# Shaping a minibinder against a GIY-YIG nuclease family protein

The target, a GIY-YIG nuclease family protein from Bacteroidota: MKQEFVVYILYSVKNKKTYVGITNNLIERFKSHNERGHGWTQKYRPWIVVWVEFFQDKEKARKKERYFKSGSGHYAKIKIIHDFLQTSGSYSSDS

The starting binder, 65 residues long: MSRAELIEYLANIDFDDFDDFLATLREYFPGLTPEERTSILREVMAELNRRYLREYRRRRRRRRQ

The predicted pose of the binder on its target:
């Protein structure tokens, strides 16, 4: 069975926090962060998805996740969020 | 089923995994390219974004009273 790995970035418009993750079920994981999860991300709801990237190779997906979590990847995340909010306008009404 | 109807339908489903999502897409739109499937997923995510922000704004108005 062929599986795809998705690297995603969430943004908390209320708190200006980011979350980087990997999943094989993006829709359910996103709903869990906003609706059902009891962990760290519950405090910063609502979350929006600002980045989605597909990989066929788990190690390549993990490398991209590590990049976004690193100091070098910080600039990339900031640009992704900035571009997303400017294109989407309505998401940035309070920040 | 139109594209807009498909997006709303998919946004309402709790999929078991990504293969389940892909199988659903194949049923309604056989022959989609990987790029077209990715585009549909992005539209589903955008719809979910809108729903969560709308619910958040509604809850804030209610809590002020």
């Amino acid at each position: 069975m062929k599986q795809e790995f998705v690297v995603y970035i969430l943004y908390s418009v209320k708190n200006k926090k980011t979350y980087v993750g990997i999943t094989n079920n993006l829709i359910e994981r996103f709903k869990s962060h906003n609706e059902r999860g009891h962990g760290w991300t519950q405090k910063y709801r609502p979350w929006i998805v600002v980045w989605v990237e597909f990989f066929q190779d788990k190690e390549k997906a993990r490398k991209k996740e590590r990049y976004f979590k690193s100091g070098s990847g910080h600039y990339a995340k900031i640009k992704i969020i900035h571009d997303f909010l400017q294109t989407s306008g309505s998401y940035s009404s309070d920040s | 089923m139109s594209r807009a109807e498909l997006i709303e339908y998919l946004a309402n489903i709790d999929f078991d995994d990504f293969d389940d999502f892909l199988a659903t897409l194949r049923e309604y739109f056989p022959g989609l390219t990987p790029e077209e499937r990715t585009s549909i997923l992005r539209e589903v995510m955008a719809e979910l974004n809108r729903r969560y922000l709308r619910e958040y704004r509604r809850r804030r108005r209610r809590r002020r009273q």

The site includes a target helix bearing Ile27, Phe30 and Lys31, and strand residues such as Ile48, Val49 and Phe54. The binder lays its third helix across this largely hydrophobic surface, while the loop after its first helix hydrogen-bonds to the target's Asn25 and Lys31.

All structures and binding outcomes here are computed, not measured. Each variant is compared with the baseline, the best design up to that point.

## The binder's loop and third helix

Would the D16E, Y56R variant be a stronger or a weaker candidate for binding the target?

Prediction: Weaker, it seems. Binder Glu16 keeps the backbone hydrogen bond to target Asn25. Binder Tyr56 rests against the target's Lys14 and Pro46; arginine still reaches Pro46 but puts a positive charge beside Lys14. Repulsion is a plausible cost, though binder Phe18 also loses contact with target Glu4.

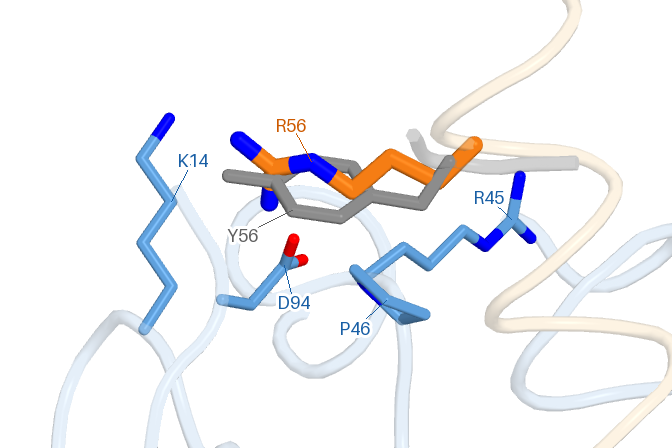
Y56R near target Lys14 and Pro46, with the old side chain gray, the new one orange and target residues blue. These views use one predicted model apiece and draw its polar contacts as dashes; a bond that most other predictions lack is treated as absent in the text.

Is predicted binding gained or reduced with D14L and N49K?

Prediction: Greatly reduced. The variant cannot be placed reliably on the target. In the baseline, binder Asp14 forms salt bridges with target Lys31 and Arg36, while binder Asn49 lies against target Ile48 and hydrogen-bonds to the backbone of Val49. Leucine cannot form those bridges, and lysine may be too long to replace asparagine.

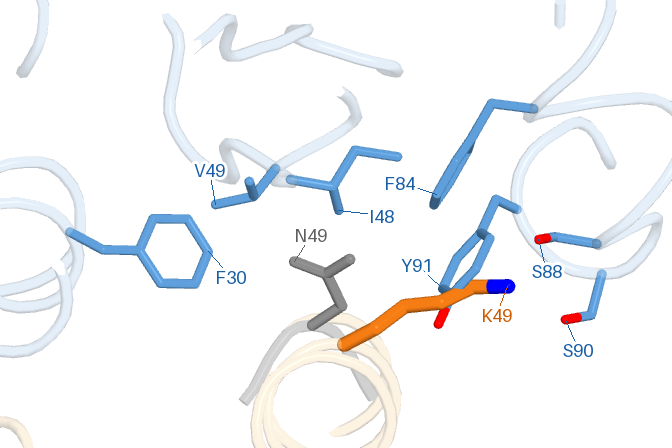
N49K near target Ile48 and Val49, with the variant laid onto the baseline's pose.

Can the D16E, N49K variant be expected to out-bind the baseline?

Prediction: No, it falls far short. Again, no dependable binding arrangement emerges. D16E preserves its bond to target Asn25 when paired with Y56R, so suspicion falls on N49K, which both large setbacks share, although it is not tested alone.

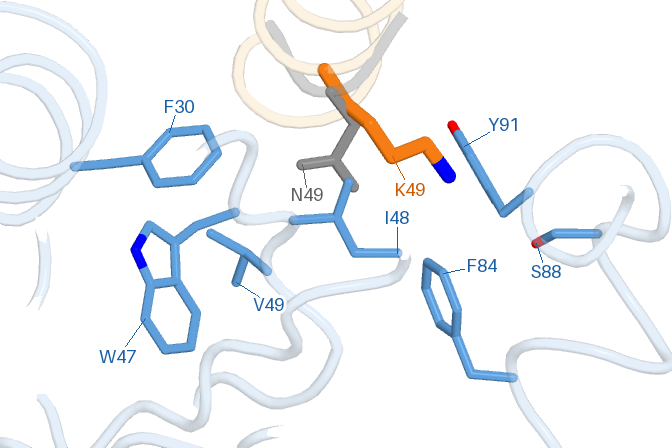
N49K superimposed on the baseline's pose, among target Phe30, Ile48 and Val49.

Do F18L and L53A reduce modelled binding to the target?

Prediction: Yes, they reduce it. Binder Leu18 keeps the backbone bond to target Asn24 and touches Glu4 and Val6, but loses Phe54. Binder Ala53 gives up leucine's contacts with target Val13, Ile48 and Tyr91. The smaller side chains probably bury less hydrophobic surface, and a new salt bridge from binder Arg37 to target Glu4 does not compensate.

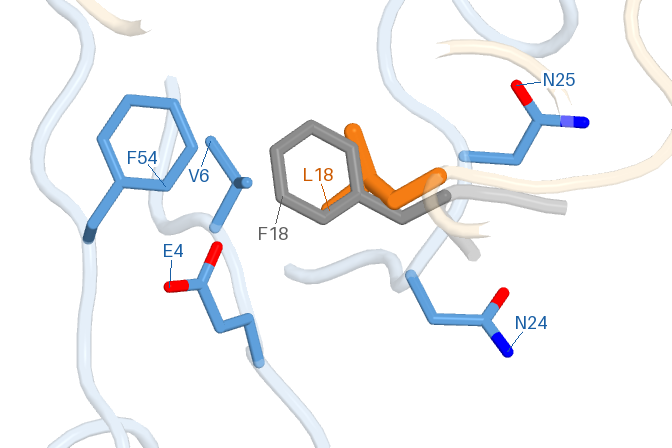
F18L beside target Glu4, Val6, Asn24 and Phe54.

Would one anticipate the R50D, L53M variant to bind less well than the baseline?

Prediction: No; comparable binding is anticipated, and neither edit is kept. Binder Met53 covers target Val13, Ile48 and Tyr91 as leucine does, suggesting that another sizeable hydrophobic residue can serve here. Binder Asp50 hydrogen-bonds to target Tyr91, which arginine only grazes, yet the pair brings no net benefit.

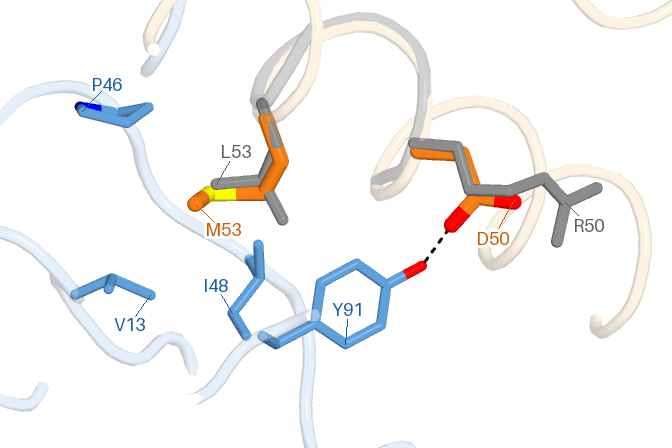
L53M and R50D with target Val13, Ile48 and Tyr91.

## Along the target helix

Is the N12D, R64L variant a stronger or a weaker candidate for binding?

Prediction: Stronger, it seems, and both edits enter the baseline. Binder residue 12 only brushes target Lys31 before and after, and residue 64 has no lasting contact in either form. Aspartate might offer some attraction to the lysine, but the contacts do not explain the gain.

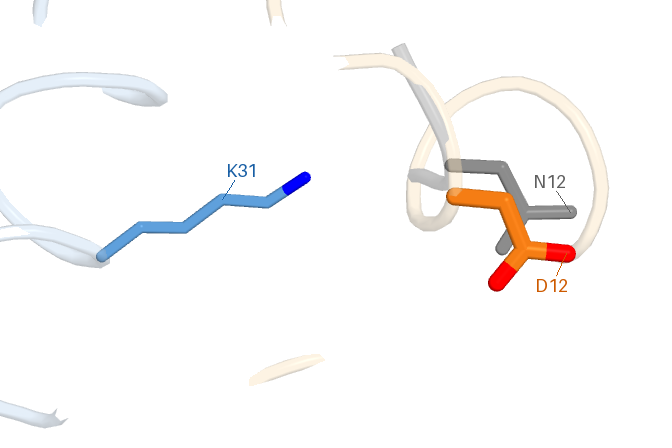
N12D beside target Lys31.

Is computed binding gained or reduced with Y52F and R57F?

Prediction: Reduced. Binder Phe52 still sits against target Phe30, Asn34 and Glu35 and adds Lys31, but lacks the hydroxyl with which tyrosine bonds to Glu35. Binder Phe57 loses arginine's hydrogen bond to the backbone of target Ser90. Either missing bond could account for the decline.

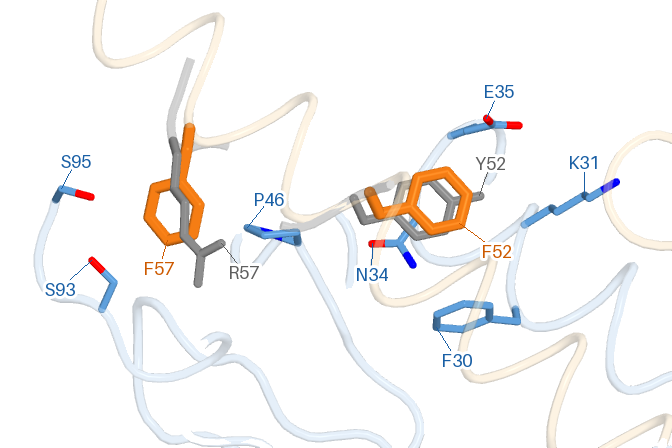
Y52F and R57F with target Phe30, Asn34, Glu35 and Ser93.

Can the V44W variant be expected to out-bind the baseline?

Prediction: No, it falls short by a wide margin. Binder Val44 fits against target Ile27, whereas the tryptophan variant has no trustworthy placement. This edit stands alone, so the loss belongs to it. The likely reason is that a bulky indole ring cannot fit where a compact valine sits.

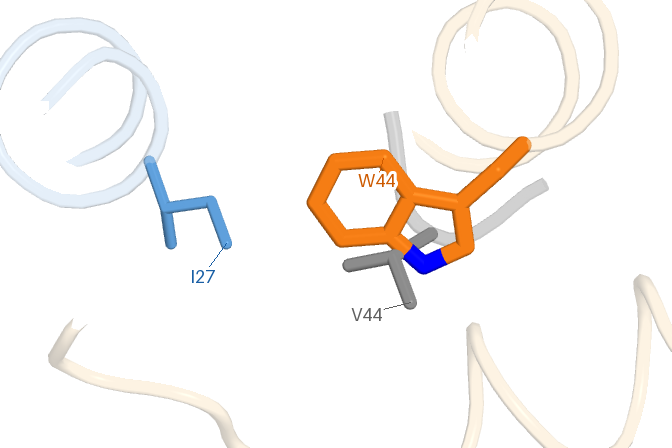
V44W beside target Ile27.

Do A11F and D16S reduce predicted binding?

Prediction: Yes, sharply. Binder residues 11 and 16 lose their backbone hydrogen bonds to target Lys31 and Asn25, respectively. The damage spreads: binder Ile13 loses its bond to target Lys31, Asp14 its bridge to target Arg36, and Val44 its contact with target Ile27. This suggests that the loop sits differently on the target, and shows how side-chain edits can disturb backbone bonds.

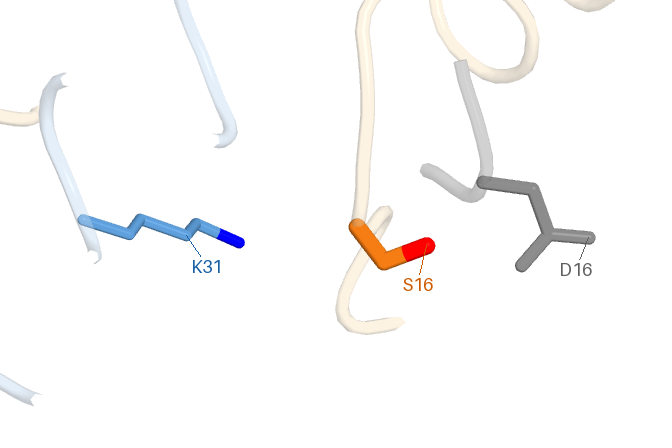
D16S near target Lys31, with the old binder laid onto the new pose.

Would one anticipate the F15Y, T38I variant to bind less well than the baseline?

Prediction: No; one would anticipate better binding, and both edits are carried forward. Binder Tyr15 retains phenylalanine's contacts with target Asn25 and Ile27 and adds a backbone hydrogen bond to Glu28. Binder Ile38 meets target Phe54 as threonine does, but with a wholly nonpolar side chain that may suit the ring better. Either edit could contribute, and the gain comes despite binder Asp14 losing its bridge to target Arg36.

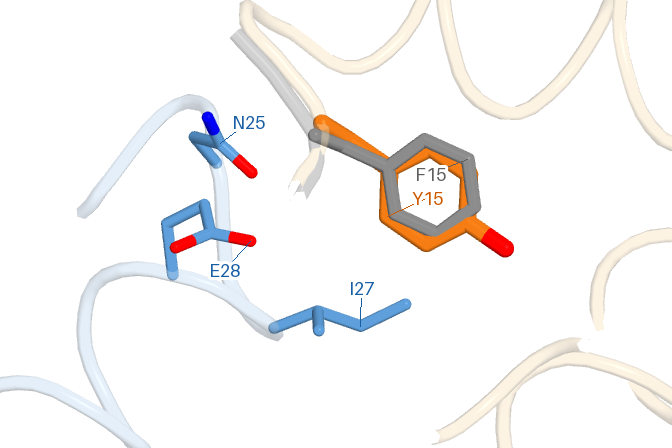
F15Y with target Asn25, Ile27 and Glu28.

## The later turns of the third helix

Would A46M and Y56V make a stronger or a weaker candidate for binding?

Prediction: Weaker, it seems. Binder Met46 trades alanine's backbone bond to target Tyr91 for contact with Phe84. Binder Val56 keeps target Pro46 but no longer reaches Lys14, and binder Leu53 parts from target Val13. As with Y56R, lost packing against Lys14 may matter, though both variants carry a second edit.

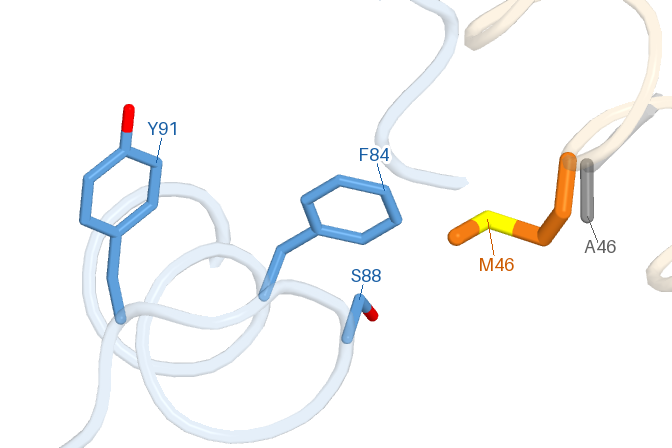
A46M near target Phe84, Ser88 and Tyr91.

Is modelled binding gained or reduced with Y52L and R60M?

Prediction: Reduced. Binder Leu52 touches target Phe30, Asn34 and Pro46, but loses tyrosine's packing and hydrogen bond with Glu35. Binder residue 60 makes no sustained contact either way. Together with the Y52F variant, this points to the Glu35 bond as useful, without isolating it.

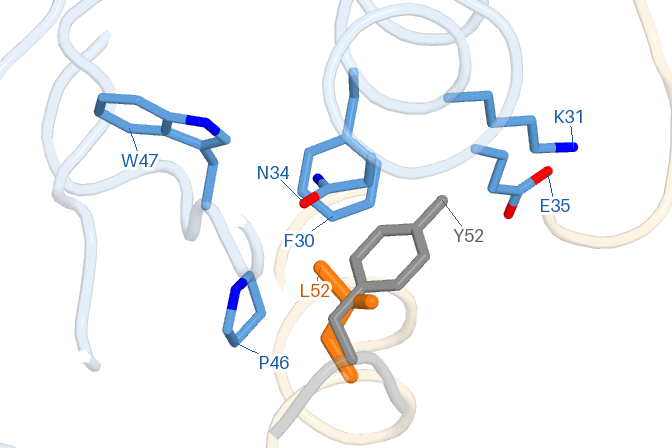
Y52L among target Phe30, Asn34, Glu35 and Pro46.

## Around target Glu4 and the binder's loop

Can the F18E variant be expected to out-bind the baseline?

Prediction: No, it falls short. In this baseline, binder Phe18 only skims target Gln3 and Asn24. Glutamate settles against target Asn25, and binder Arg37 gains a salt bridge to target Glu4. However, binder Asp14 loses its bridge to target Lys31, and Tyr15 its backbone bond to target Asn25. The cost may therefore be indirect, through disturbance of the neighbouring loop.

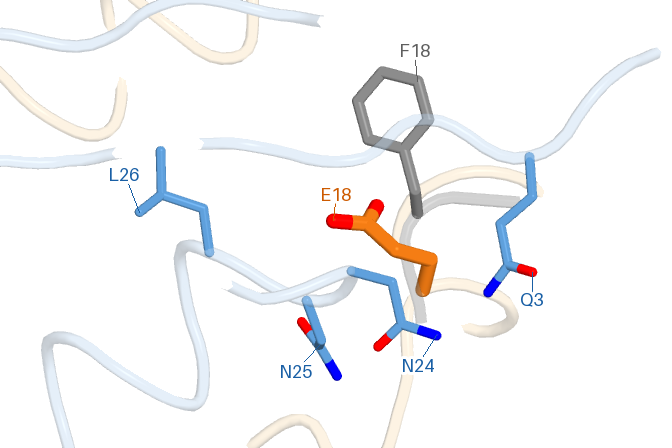
F18E near target Gln3, Asn24 and Asn25.

Does P34R reduce predicted binding to the target?

Prediction: No, it increases it, and the edit joins the baseline. Binder Pro34, early in the third helix, has no consistent partner on the target. Arginine reaches the target's Glu4 and Gln56 and forms a salt bridge with Glu4. Its length and complementary charge probably help by extending the interface.

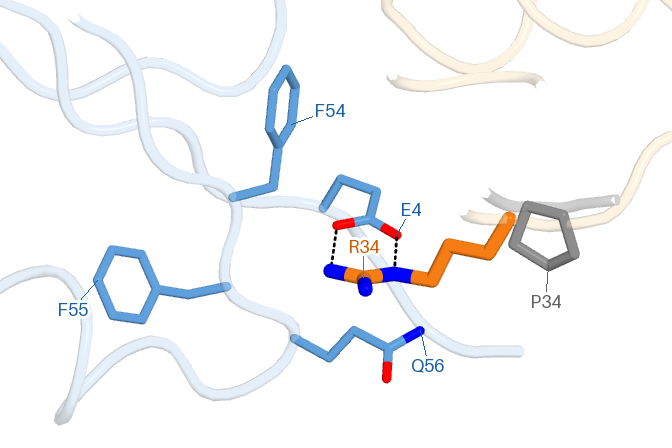
P34R with target Glu4, Phe54 and Gln56.

Would one anticipate the F18E, L41F variant to bind less well than the baseline?

Prediction: Yes, much weaker binding is anticipated. Binder Phe18 now touches target Glu4 and shares a backbone bond with Asn24; glutamate does neither. Binder Phe41 adds target Leu26 and Val52 to leucine's contacts with Ile27 and Phe54, and binder Asp19 and Leu22 also gain contacts. Yet binder Asp14 loses its bridge to target Lys31, as with F18E alone. The larger ring may shift the binder, but its share of the loss is uncertain.

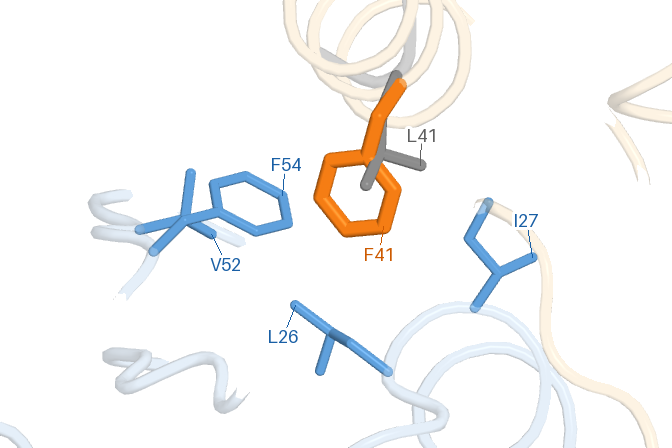
L41F among target Leu26, Ile27, Val52 and Phe54.

Would the I13R, D19N variant be a stronger or a weaker candidate for binding?

Prediction: Neither; it seems equivalent, and the baseline stays. Binder residue 13 bonds to target Lys31 through its backbone, which arginine also supplies. Binder residue 19 remains in only faint contact with target Met1. Binder Phe18 picks up target Phe54 without evident benefit.

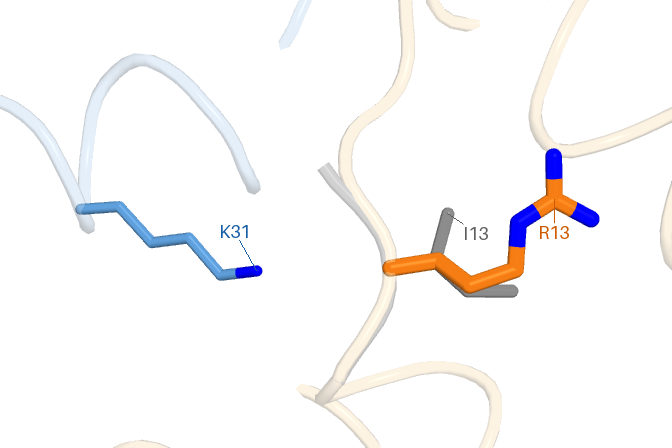
I13R beside target Lys31.

## What this target wants from a binder

The best design overall carries N12D, F15Y, P34R, T38I and R64L. It is predicted to bind far better than the starting design, with a confidently modelled interface.

Its sequence: MSRAELIEYLADIDYDDFDDFLATLREYFPGLTREERISILREVMAELNRRYLREYRRRRRRRLQ

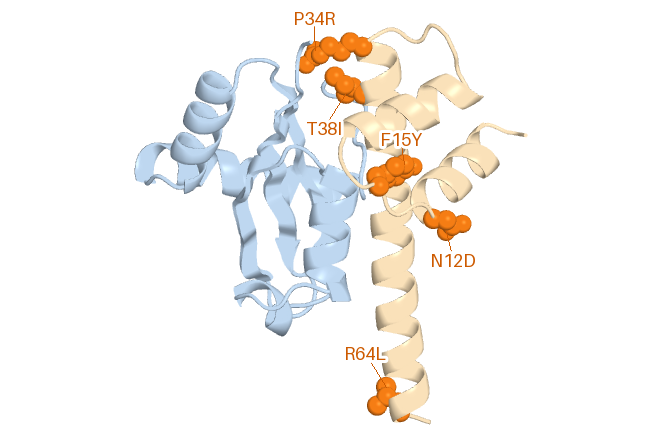
The final complex, with the target pale blue, the binder pale orange and side chains that differ from the start as orange spheres.

The predictions favor a third helix with a nonpolar, aliphatic face. Binder Ile38, Leu41, Val44, Met45 and Leu48 cover target Ile27, Phe30 and Phe54. Extra bulk is risky here: tryptophan at 44 is strongly disfavored, and phenylalanine at 41 is suspect.

Farther along the binder, they favor Asn49 for its bond to the target backbone, Tyr52 for its bond to target Glu35, leucine or methionine at 53, and Tyr56 against target Lys14 and Pro46. These preferences are inferred from paired edits, as are the cautions against lysine at 49, alanine at 53 and positive charge at 56. The case for binder Arg34 facing target Glu4 is firmer, because that edit is tested alone.

Finally, the predictions favor preserving the backbone bonds from the binder's 11–16 segment to target Asn25 and Lys31, along with binder Asp14's salt bridge to Lys31 and an aromatic residue at 15 against target Ile27. At binder position 18, they favor keeping phenylalanine and avoiding glutamate, which appears to unsettle that network.